# Fitting a nanobody to a RelE/ParE family toxin

How does a binder grip a surface that is both greasy and charged? This site on a bacterial RelE/ParE family toxin, from a type II toxin-antitoxin system, mixes leucines and aromatic rings with arginines and lysines, across strands and a loop containing glycine and proline. Covering the hydrophobic groups pays, but polar groups stripped of water need new partners.

All structures here are computational predictions, and all outcomes are calculated from their interfaces, not measured. Numbering runs sequentially along each chain, without an antibody scheme.

Target: MTAKPYRIEWRPMAREDLRAILRYIGKDNPAGAKSFGKELREKTKTLARHPELGRHGRPGLPEWLRELIVHPNYIVFYRVLAQARTVEILRVKHAAQKTP

Starting nanobody: EVQLLESGGGEVQPGGSLRLSCAASGFTISSYDVSWYRQAPGKQREWVSVILSIGITFYAESVKGRFTISRDNAKNTLYLQMSSLRAEDTAVYYCAKPKGDNPRSRPLYWGQGTLVTVKP

The predicted pose of the binder on its target:
């Protein structure tokens, strides 16, 4: 039997993050907001079969916190609940430029 | 030079509240991912909470819904508002900052810690 994919669960804050982003984009670019929403769903769907795809382990952050770049300027923060076979989407945020 | 000075610890009854402060100097607190850790007697130091430079927050499951991390950029100070305190929250609390600009390979700066005791 093929291994069952992980369930993708969006936590309330992540849902609110997404709504705010779509509202922001959609003020001046409704088609762009729709396109972003579609792209985000497709990229996060890959986590169902590839839950370990996002990077993790930055100092000062917990080991379980993972980050997936899903658009040039956006990051999905998530965690993997292996026993529940669930990927929890925690936050979606515009990436701040934070390089030396 | 980087310094972190925790304060606000003390004794509190179960169900009580405390606010911890971490006065930072030598760096701009809003430019880094800054965090709280705690260490109970005889246990390893454990992560409690973080506020990222971009302003989003994360919490250990054991404190989620009870603790709130925040910062005051004008005072260059990190806070941890603790409520619904339990005996298991008794620990020395530390604030922490990454030492450099490479988050993978840099150790953390630590403060001296502030003791929180939740009485039985």
């Amino acid at each position: 039997m093929t291994a069952k994919p992980y369930r993708i669960e969006w936590r309330p804050m992540a849902r609110e993050d997404l709504r705010a982003i779509l509202r922001y984009i959609g003020k001046d670019n409704p088609a762009g907001a729709k396109s972003f929403g579609k792209e985000l769903r497709e990229k996060t769907k890959t986590l169902a079969r590839h839950p370990e795809l996002g990077r993790h382990g930055r100092p000062g952050l917990p080991e379980w916190l993972r980050e997936l770049i899903v658009h040039p300027n956006y990051i999905v923060f998530y965690r993997v609940l292996a026993q529940a076979r669930t990927v929890e989407i925690l936050r979606v945020k515009h990436a701040a430029q934070k390089t030396p | 030079e980087v310094q972190l000075l925790e304060s606000g610890g003390g004794e509190v009854q179960p169900g009580g509240s405390l606010r911890l402060s971490c006065a930072a100097s030598g760096f701009t607190i809003s430019s880094y991912d800054v965090s709280w850790y705690r260490q109970a007697p005889g246990k390893q130091r454990e992560w409690v909470s973080v506020i990222l430079s971009i302003g989003i927050t994360f919490y250990a499951e054991s404190v989620k819904g009870r603790f709130t991390i925040s910062r005051d950029n004008a005072k260059n100070t990190l806070y941890l508002q603790m409520s619904s305190l339990r005996a298991e929250d008794t620990a020395v609390y530390y604030c922490a900052k990454p030492k450099g600009d490479n988050p993978r390979s840099r150790p953390l700066y630590w403060g001296q810690g502030t003791l929180v005791t939740v009485k039985p």

At the start, the nanobody's CDR2 loop covers a patch around target Phe77, while its framework Trp47 meets target Gly60, Pro62 and Trp64. Each variant makes replacements in the best nanobody so far, called the template, and is compared with it.

## 1. Ser35 to Thr

Binder Ser35, in CDR1, grazes target Gly60. With threonine here, predicted affinity increases, and this variant becomes the template. Thr35 rests against Gly60 and hydrogen bonds to its backbone, while binder Ile54 gains contact with target Lys93. Glycine leaves its backbone accessible, and threonine's extra methyl probably fills space while orienting the hydroxyl.

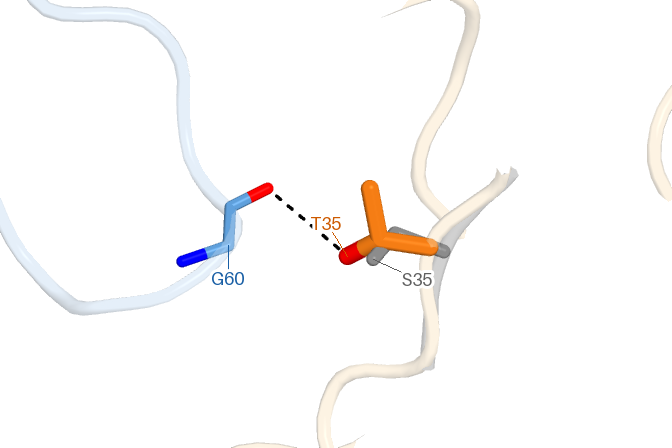
Ser35 to Thr beside target Gly60, with the old side chain gray, the new one orange and the target blue. Throughout, dashed lines are the polar contacts of just the one model drawn; the discussion ignores those that don't recur across predictions.

## 2. Leu52 to Phe and Ser53 to Leu

In CDR2, Leu52 lies against target Leu61 and Phe77, while Ser53 has no lasting partner. The pair is predicted to be very harmful and is dropped. No reliable binding arrangement emerges. Phenylalanine may be too bulky, although either replacement could be responsible.

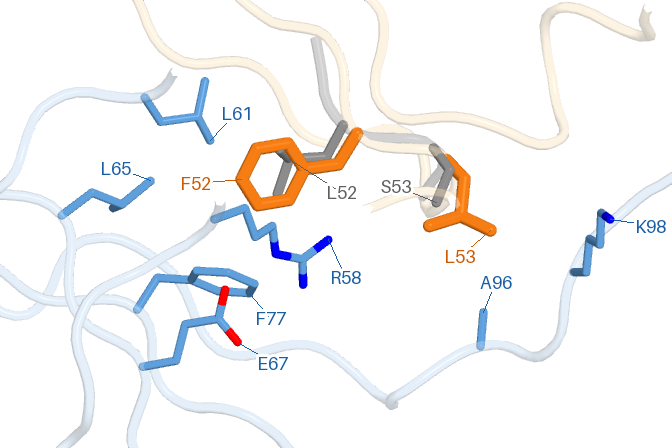
Leu52 to Phe and Ser53 to Leu among target residues including Arg58, Leu61 and Phe77.

## 3. Leu52 to Asn and Ile56 to Val

Leu52 shares target Phe77 with its CDR2 neighbor Ile56, which also touches target Arg91 and Lys93. Predicted affinity decreases sharply, so the template stays. The nanobody's placement becomes uncertain. A polar amide plausibly suits this greasy patch poorly, but the variant cannot separate that from the shortening at position 56.

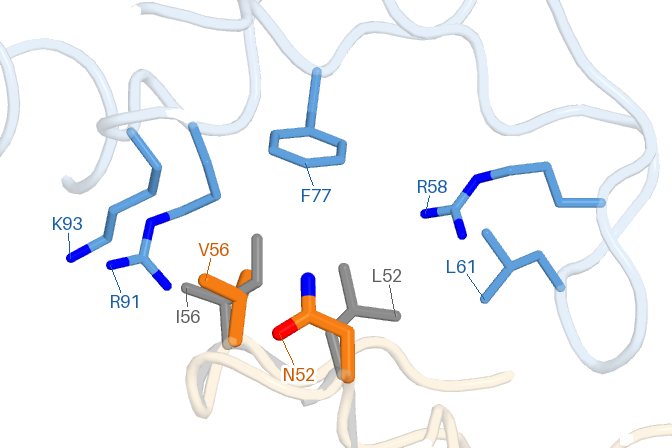
Leu52 to Asn and Ile56 to Val, overlaid on the template's pose, with target Leu61, Phe77, Arg91 and Lys93.

## 4. Asp33 to Asn and Asn102 to Asp

Asp33 in CDR1 forms a salt bridge with target Arg58, and Asn102 in CDR3 brushes target Pro59. The replacements are predicted to be harmless but bring no gain, and neither is kept. Asn33 only skims target Arg58 and Leu61, and Asp102 has no stable contact. The salt bridge may be worth little, as is common when water competes for both charges.

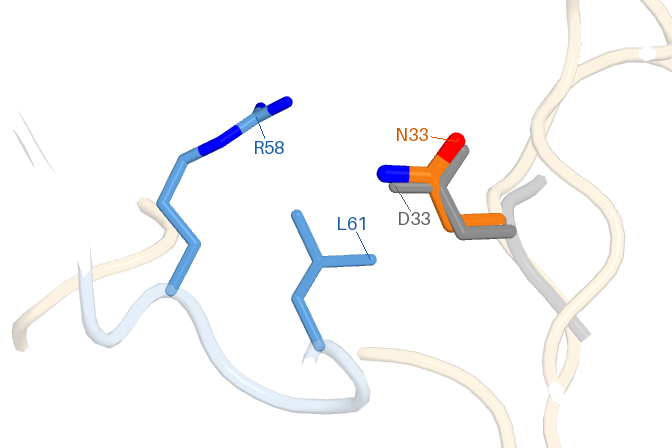
Asp33 to Asn beside target Arg58 and Leu61.

## 5. Tyr59 to Ile and Pro103 to Ile

Tyr59 in CDR2 lightly touches target Trp64, while Pro103 in CDR3 skirts target Gly57, Arg58 and Pro59. Predicted affinity is essentially unchanged, and the template stands. Ile59 keeps the faint contact with Trp64, and Ile103 finds no regular partner. Both positions seem peripheral.

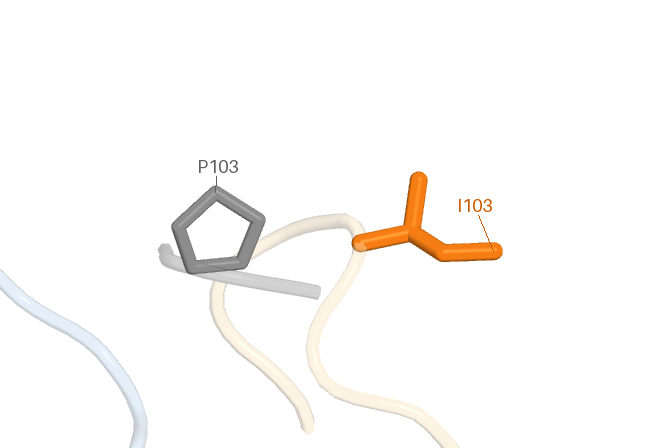
Pro103 to Ile, with the template overlaid on the new pose and no target residue near enough to draw.

## 6. Asp101 to Glu and Arg104 to His

Within CDR3, Asp101 makes no consistent target contact and Arg104 just reaches target Gly57. Together these replacements are predicted to be harmful, and they are discarded. Glu101 remains unengaged, His104 grazes target Pro59, and binder Pro98 loses its packing against that proline. CDR3 may have shifted, though these small contact changes do not establish a cause.

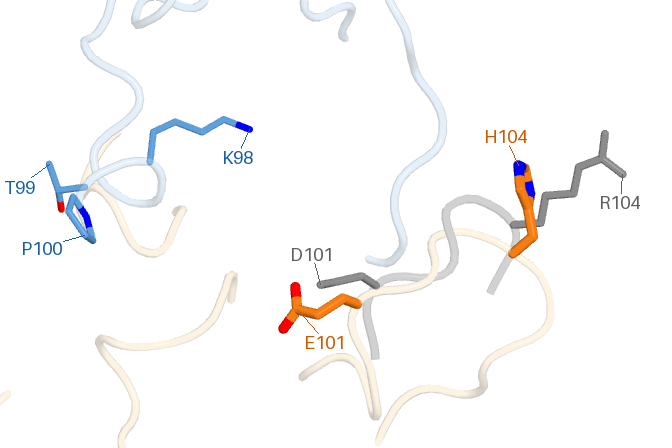
Asp101 to Glu and Arg104 to His, with target Lys98, Thr99 and Pro100.

## 7. Thr35 to Tyr and Ser105 to Tyr

Thr35 hydrogen bonds to the backbone of target Gly60, and Ser105 in CDR3 sits at the edge of target Pro59. A large decrease in predicted affinity follows, so both are retained. The variant has no dependable bound structure. Tyrosine probably cannot fit where threonine nestles against the backbone, although Tyr105 may also contribute.

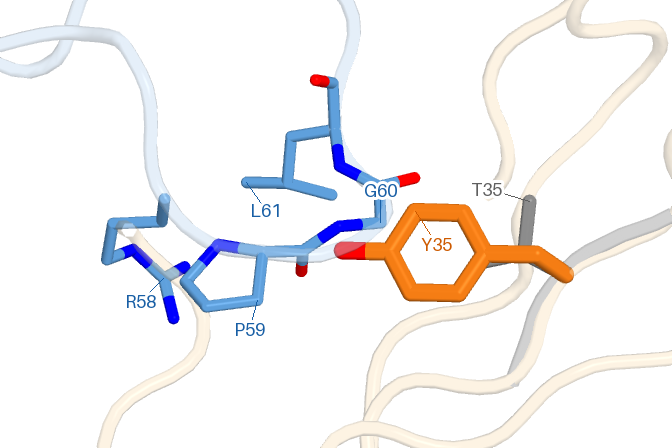
Thr35 to Tyr, overlaid on the template's pose, beside target Arg58 through Leu61.

## 8. Leu52 to His

Here Leu52, which contacts target Leu61 and Phe77, changes alone. Histidine is predicted to be very harmful and is rejected. The complex can no longer be modelled with confidence, and this time the loss belongs to position 52. A flat, polar ring is presumably a poor substitute for a branched hydrocarbon against these hydrophobic partners.

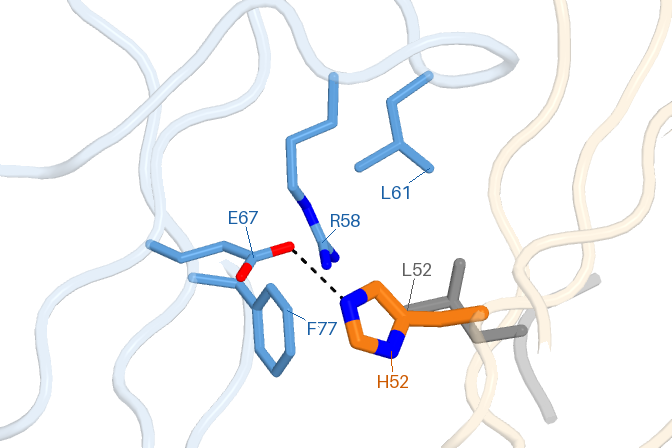
Leu52 to His with target Arg58, Leu61, Glu67 and Phe77.

## 9. Leu52 to Pro and Asp101 to Gly

This variant alters the same contact with target Leu61 and Phe77, along with the unengaged Asp101. Predicted affinity falls steeply, leaving the template in place. No trustworthy pose results. Proline has less reach than leucine and lacks a backbone NH, so it could distort CDR2, while glycine might separately loosen CDR3.

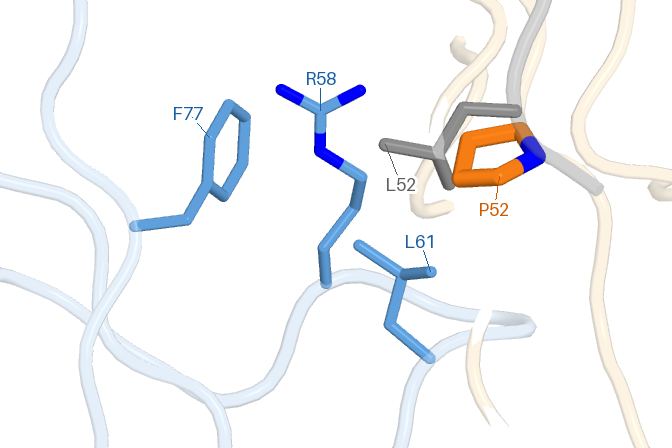
Leu52 to Pro with target Arg58, Leu61 and Phe77.

## 10. Ile54 to Trp and Ile56 to Met

Both CDR2 isoleucines lean on target Phe77 and Lys93, and Ile56 also meets target Arg91. The combination is predicted to be strongly harmful and is set aside. Its contacts are too uncertain to read. A large indole and a longer, flexible chain may overfill a surface suited to compact residues.

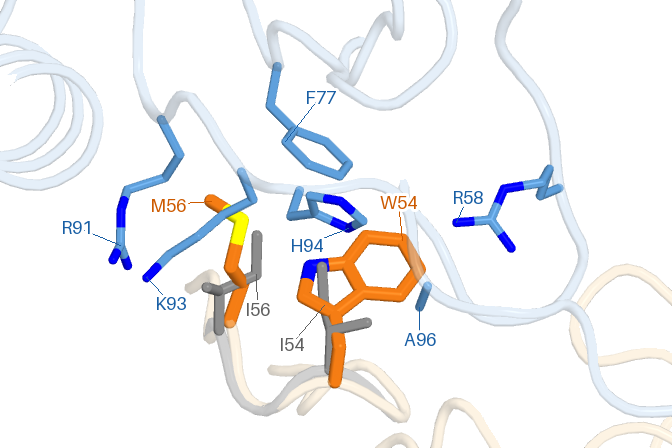
Ile54 to Trp and Ile56 to Met, overlaid on the template's pose, near target Phe77, Arg91, Lys93 and His94.

## 11. Ile56 to Val and Pro107 to Gly

Ile56 spans target Phe77, Arg91 and Lys93, whereas Pro107 in CDR3 has no settled contact. Predicted affinity increases greatly, and both replacements enter the template. Val56 keeps the same partners, Gly107 brushes target Pro59, and binder Pro98 eases away from that proline.

Valine may fit more comfortably, or glycine may let CDR3 relax; the contacts do not decide. Valine's acceptability here does suggest that Asn52 is the main problem in variant 3.

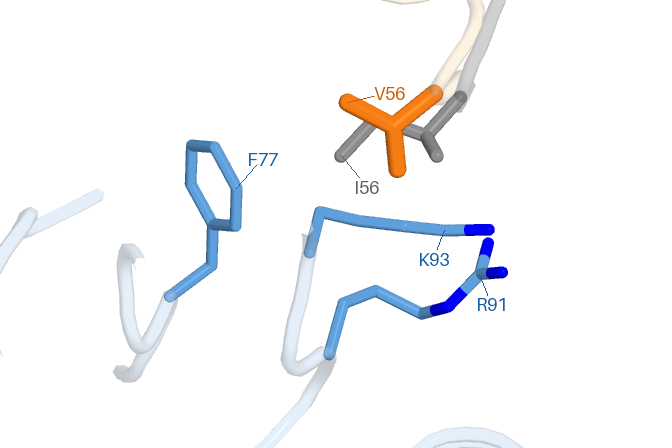
Ile56 to Val with target Phe77, Arg91 and Lys93.

## 12. Pro98 to Ile

Binder Pro98, in CDR3, now only skims target Pro59. With isoleucine, predicted affinity decreases, so proline stays. Ile98 makes the same marginal contact, which leaves the loss unexplained. Proline's ring may help shape the loop.

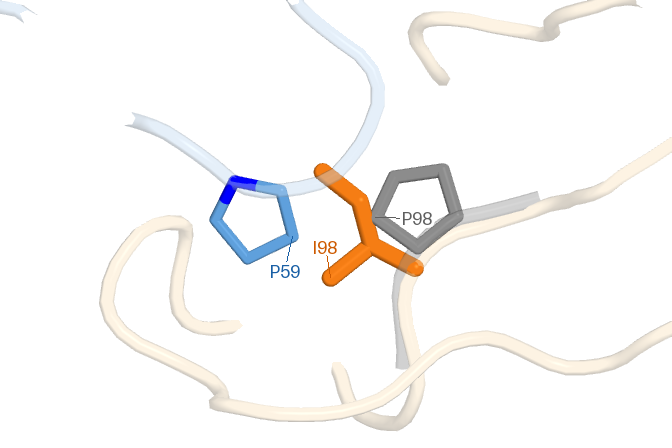
Pro98 to Ile beside target Pro59.

## 13. Leu52 to Phe and Phe58 to Gln

In this template Leu52 rests on target Phe77, while Phe58, also in CDR2, lies among target Leu65, Phe77, Leu90 and Arg91. Replacing both is predicted to be very harmful, and the template is unchanged. The nanobody finds no convincing placement. Crowding at position 52 and lost hydrophobic surface at position 58 are both plausible causes.

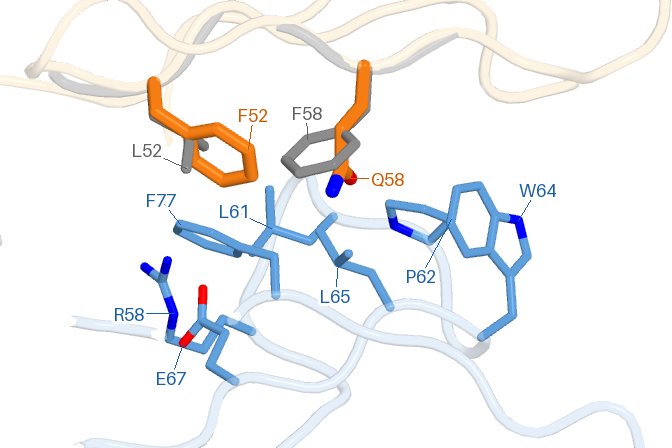
Leu52 to Phe and Phe58 to Gln, overlaid on the template's pose, near target Leu61, Trp64, Leu65 and Phe77.

## 14. Ser30 to Arg and Asp33 to Asn

In CDR1, Ser30 has no regular partner and Asp33 pairs with target Arg58. These replacements are predicted to be helpful, and both are carried forward. Arg30 lightly touches target Lys98 and Thr99, Asn33 trades the salt bridge for glancing contact with target Arg58 and Leu61, and binder Phe58 gains target Trp64.

Since Asn33 brings no gain in variant 4, Arg30 is a tempting explanation, but it is not tested alone. Its faint contacts, including one with another positive residue, offer no clear mechanism.

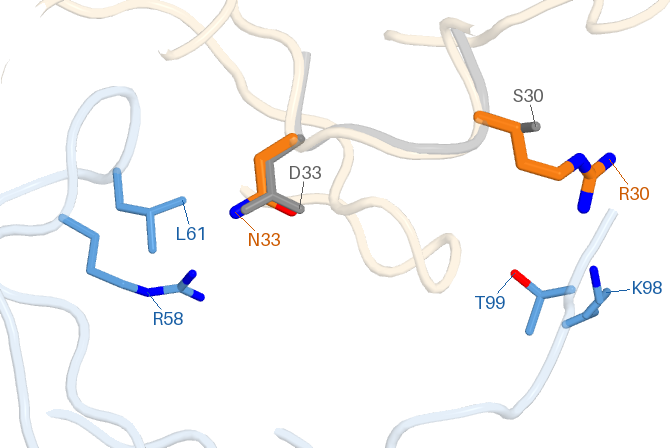
Ser30 to Arg and Asp33 to Asn with target Arg58, Leu61, Lys98 and Thr99.

## 15. Leu52 to Val and Leu108 to Phe

Leu52 contacts target Phe77, and Leu108 in CDR3 covers target Pro59. Predicted affinity decreases greatly, so both leucines remain. Val52 loses Phe77 and merely grazes target Arg58 and Leu61. Phe108 settles on target Gly60, where binder Thr35 loses its packing.

Gains elsewhere, including a hydrogen bond from binder Asn33 to the backbone of target Pro59, do not compensate. Valine may be too short, and phenylalanine may disturb the fit around the target loop.

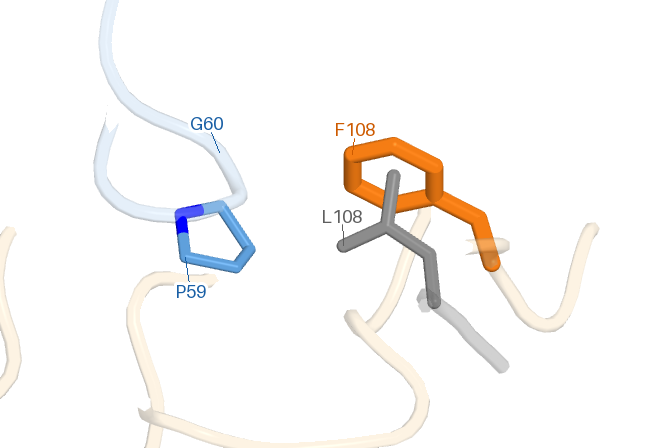
Leu108 to Phe beside target Pro59 and Gly60.

## 16. Asn33 to Ile and Phe58 to Thr

Asn33 sits loosely by target Arg58 and Leu61, while Phe58 engages target Trp64, Leu65, Phe77, Leu90 and Arg91. The pair is predicted to be severely harmful and is not adopted. The bound arrangement is unresolved. Threonine probably cannot fill the ring's space, though Ile33 may share the blame.

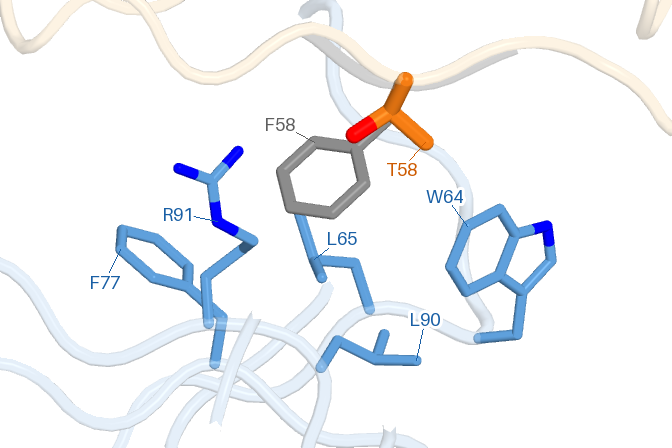
Phe58 to Thr, overlaid on the template's pose, with target Trp64, Leu65, Phe77, Leu90 and Arg91.

## 17. Val56 to Leu and Leu108 to Arg

Val56 now leans on target Lys93, and Leu108 on target Pro59. The result is a steep decrease in predicted affinity, and the template holds. Leu56 adds target Phe77 and Arg91, but Arg108 leaves Pro59 and only brushes target Gly60. Binder Thr35 loses its packing there, and binder Lys64 lies near the like-charged target Arg79. Losing the hydrophobic cover on Pro59 may outweigh the added contacts, although Leu56 could itself be unfavorable.

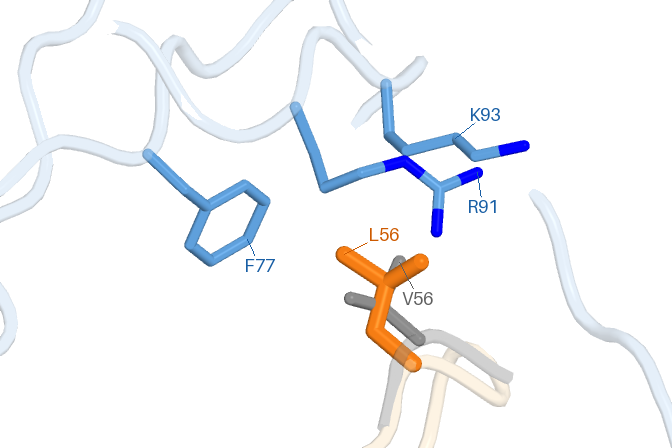
Val56 to Leu with target Phe77, Arg91 and Lys93.

## 18. Tyr59 to Trp

Binder Tyr59 makes only slight contact with target Trp64. Tryptophan is predicted to be harmless but no improvement, so it is not kept. Trp59 skims target Met13 and Trp64, and binder Val56 regains target Phe77 and Arg91. As with isoleucine earlier, the position seems tolerant because it lies at the rim.

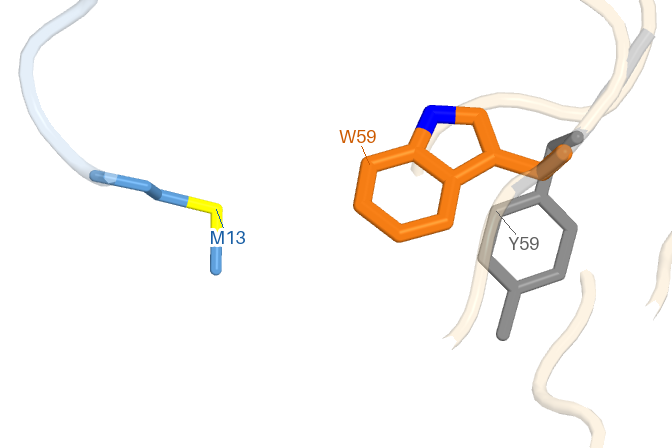
Tyr59 to Trp near target Met13.

## 19. Leu108 to Asp

Leu108, lying against target Pro59, is replaced alone. Aspartate is predicted to be very harmful, and leucine stays. Asp108 holds no lasting contact, binder Thr35 loses its packing on target Gly60, and binder Phe58 loses target Trp64. New contacts elsewhere with target Leu61 and Pro59 do not make up the difference. Together with the phenylalanine and arginine variants, this suggests that a medium-sized hydrocarbon at position 108 helps seat the target loop against Thr35.

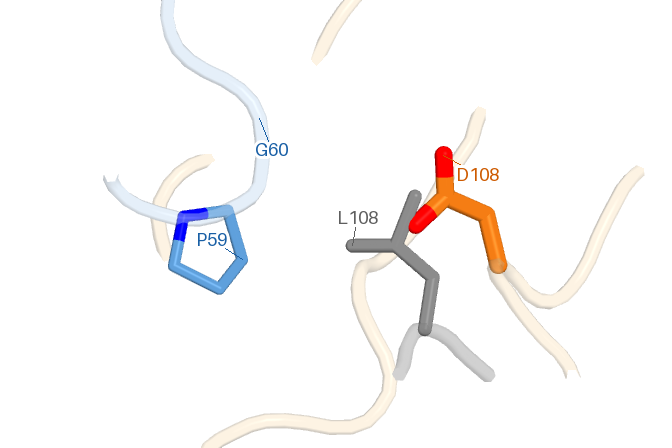
Leu108 to Asp beside target Pro59 and Gly60.

## What this target wants

The best design is variant 14, whose predicted affinity is far above that of the start. It carries Ser30 to Arg, Asp33 to Asn, Ser35 to Thr, Ile56 to Val and Pro107 to Gly, and its interface is modelled with confidence.

Final nanobody: EVQLLESGGGEVQPGGSLRLSCAASGFTIRSYNVTWYRQAPGKQREWVSVILSIGVTFYAESVKGRFTISRDNAKNTLYLQMSSLRAEDTAVYYCAKPKGDNPRSRGLYWGQGTLVTVKP

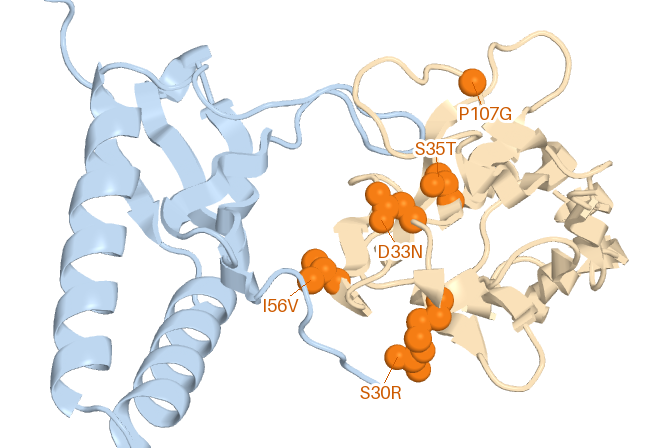
The final complex, with the target pale blue, the binder pale orange and side chains that differ from the start as orange spheres.

The predictions favor a close fit on two neighboring surfaces. Along the target loop, they favor a small hydrogen-bonding threonine at binder position 35 against Gly60, and leucine at 108 against Pro59. Binder Trp47, which also hydrogen bonds to Gly60, and Val50, against target Leu61, complete this grip, though neither is varied.

Around target Phe77, they favor compact aliphatic residues at binder positions 52, 54 and 56, beside an aromatic Phe58. Every variant lacking Leu52 fares far worse, while the evidence for the other three comes from paired replacements. Gly107 is likewise favored together with Val56, and Arg30 with Asn33.

Binder position 59 appears tolerant, and the salt bridge to target Arg58 appears dispensable. The predictions argue against replacing Leu52, putting large rings at 35 or 54, exchanging Phe58 for a smaller polar residue, swapping Pro98 for isoleucine, or placing charge or extra bulk at 108.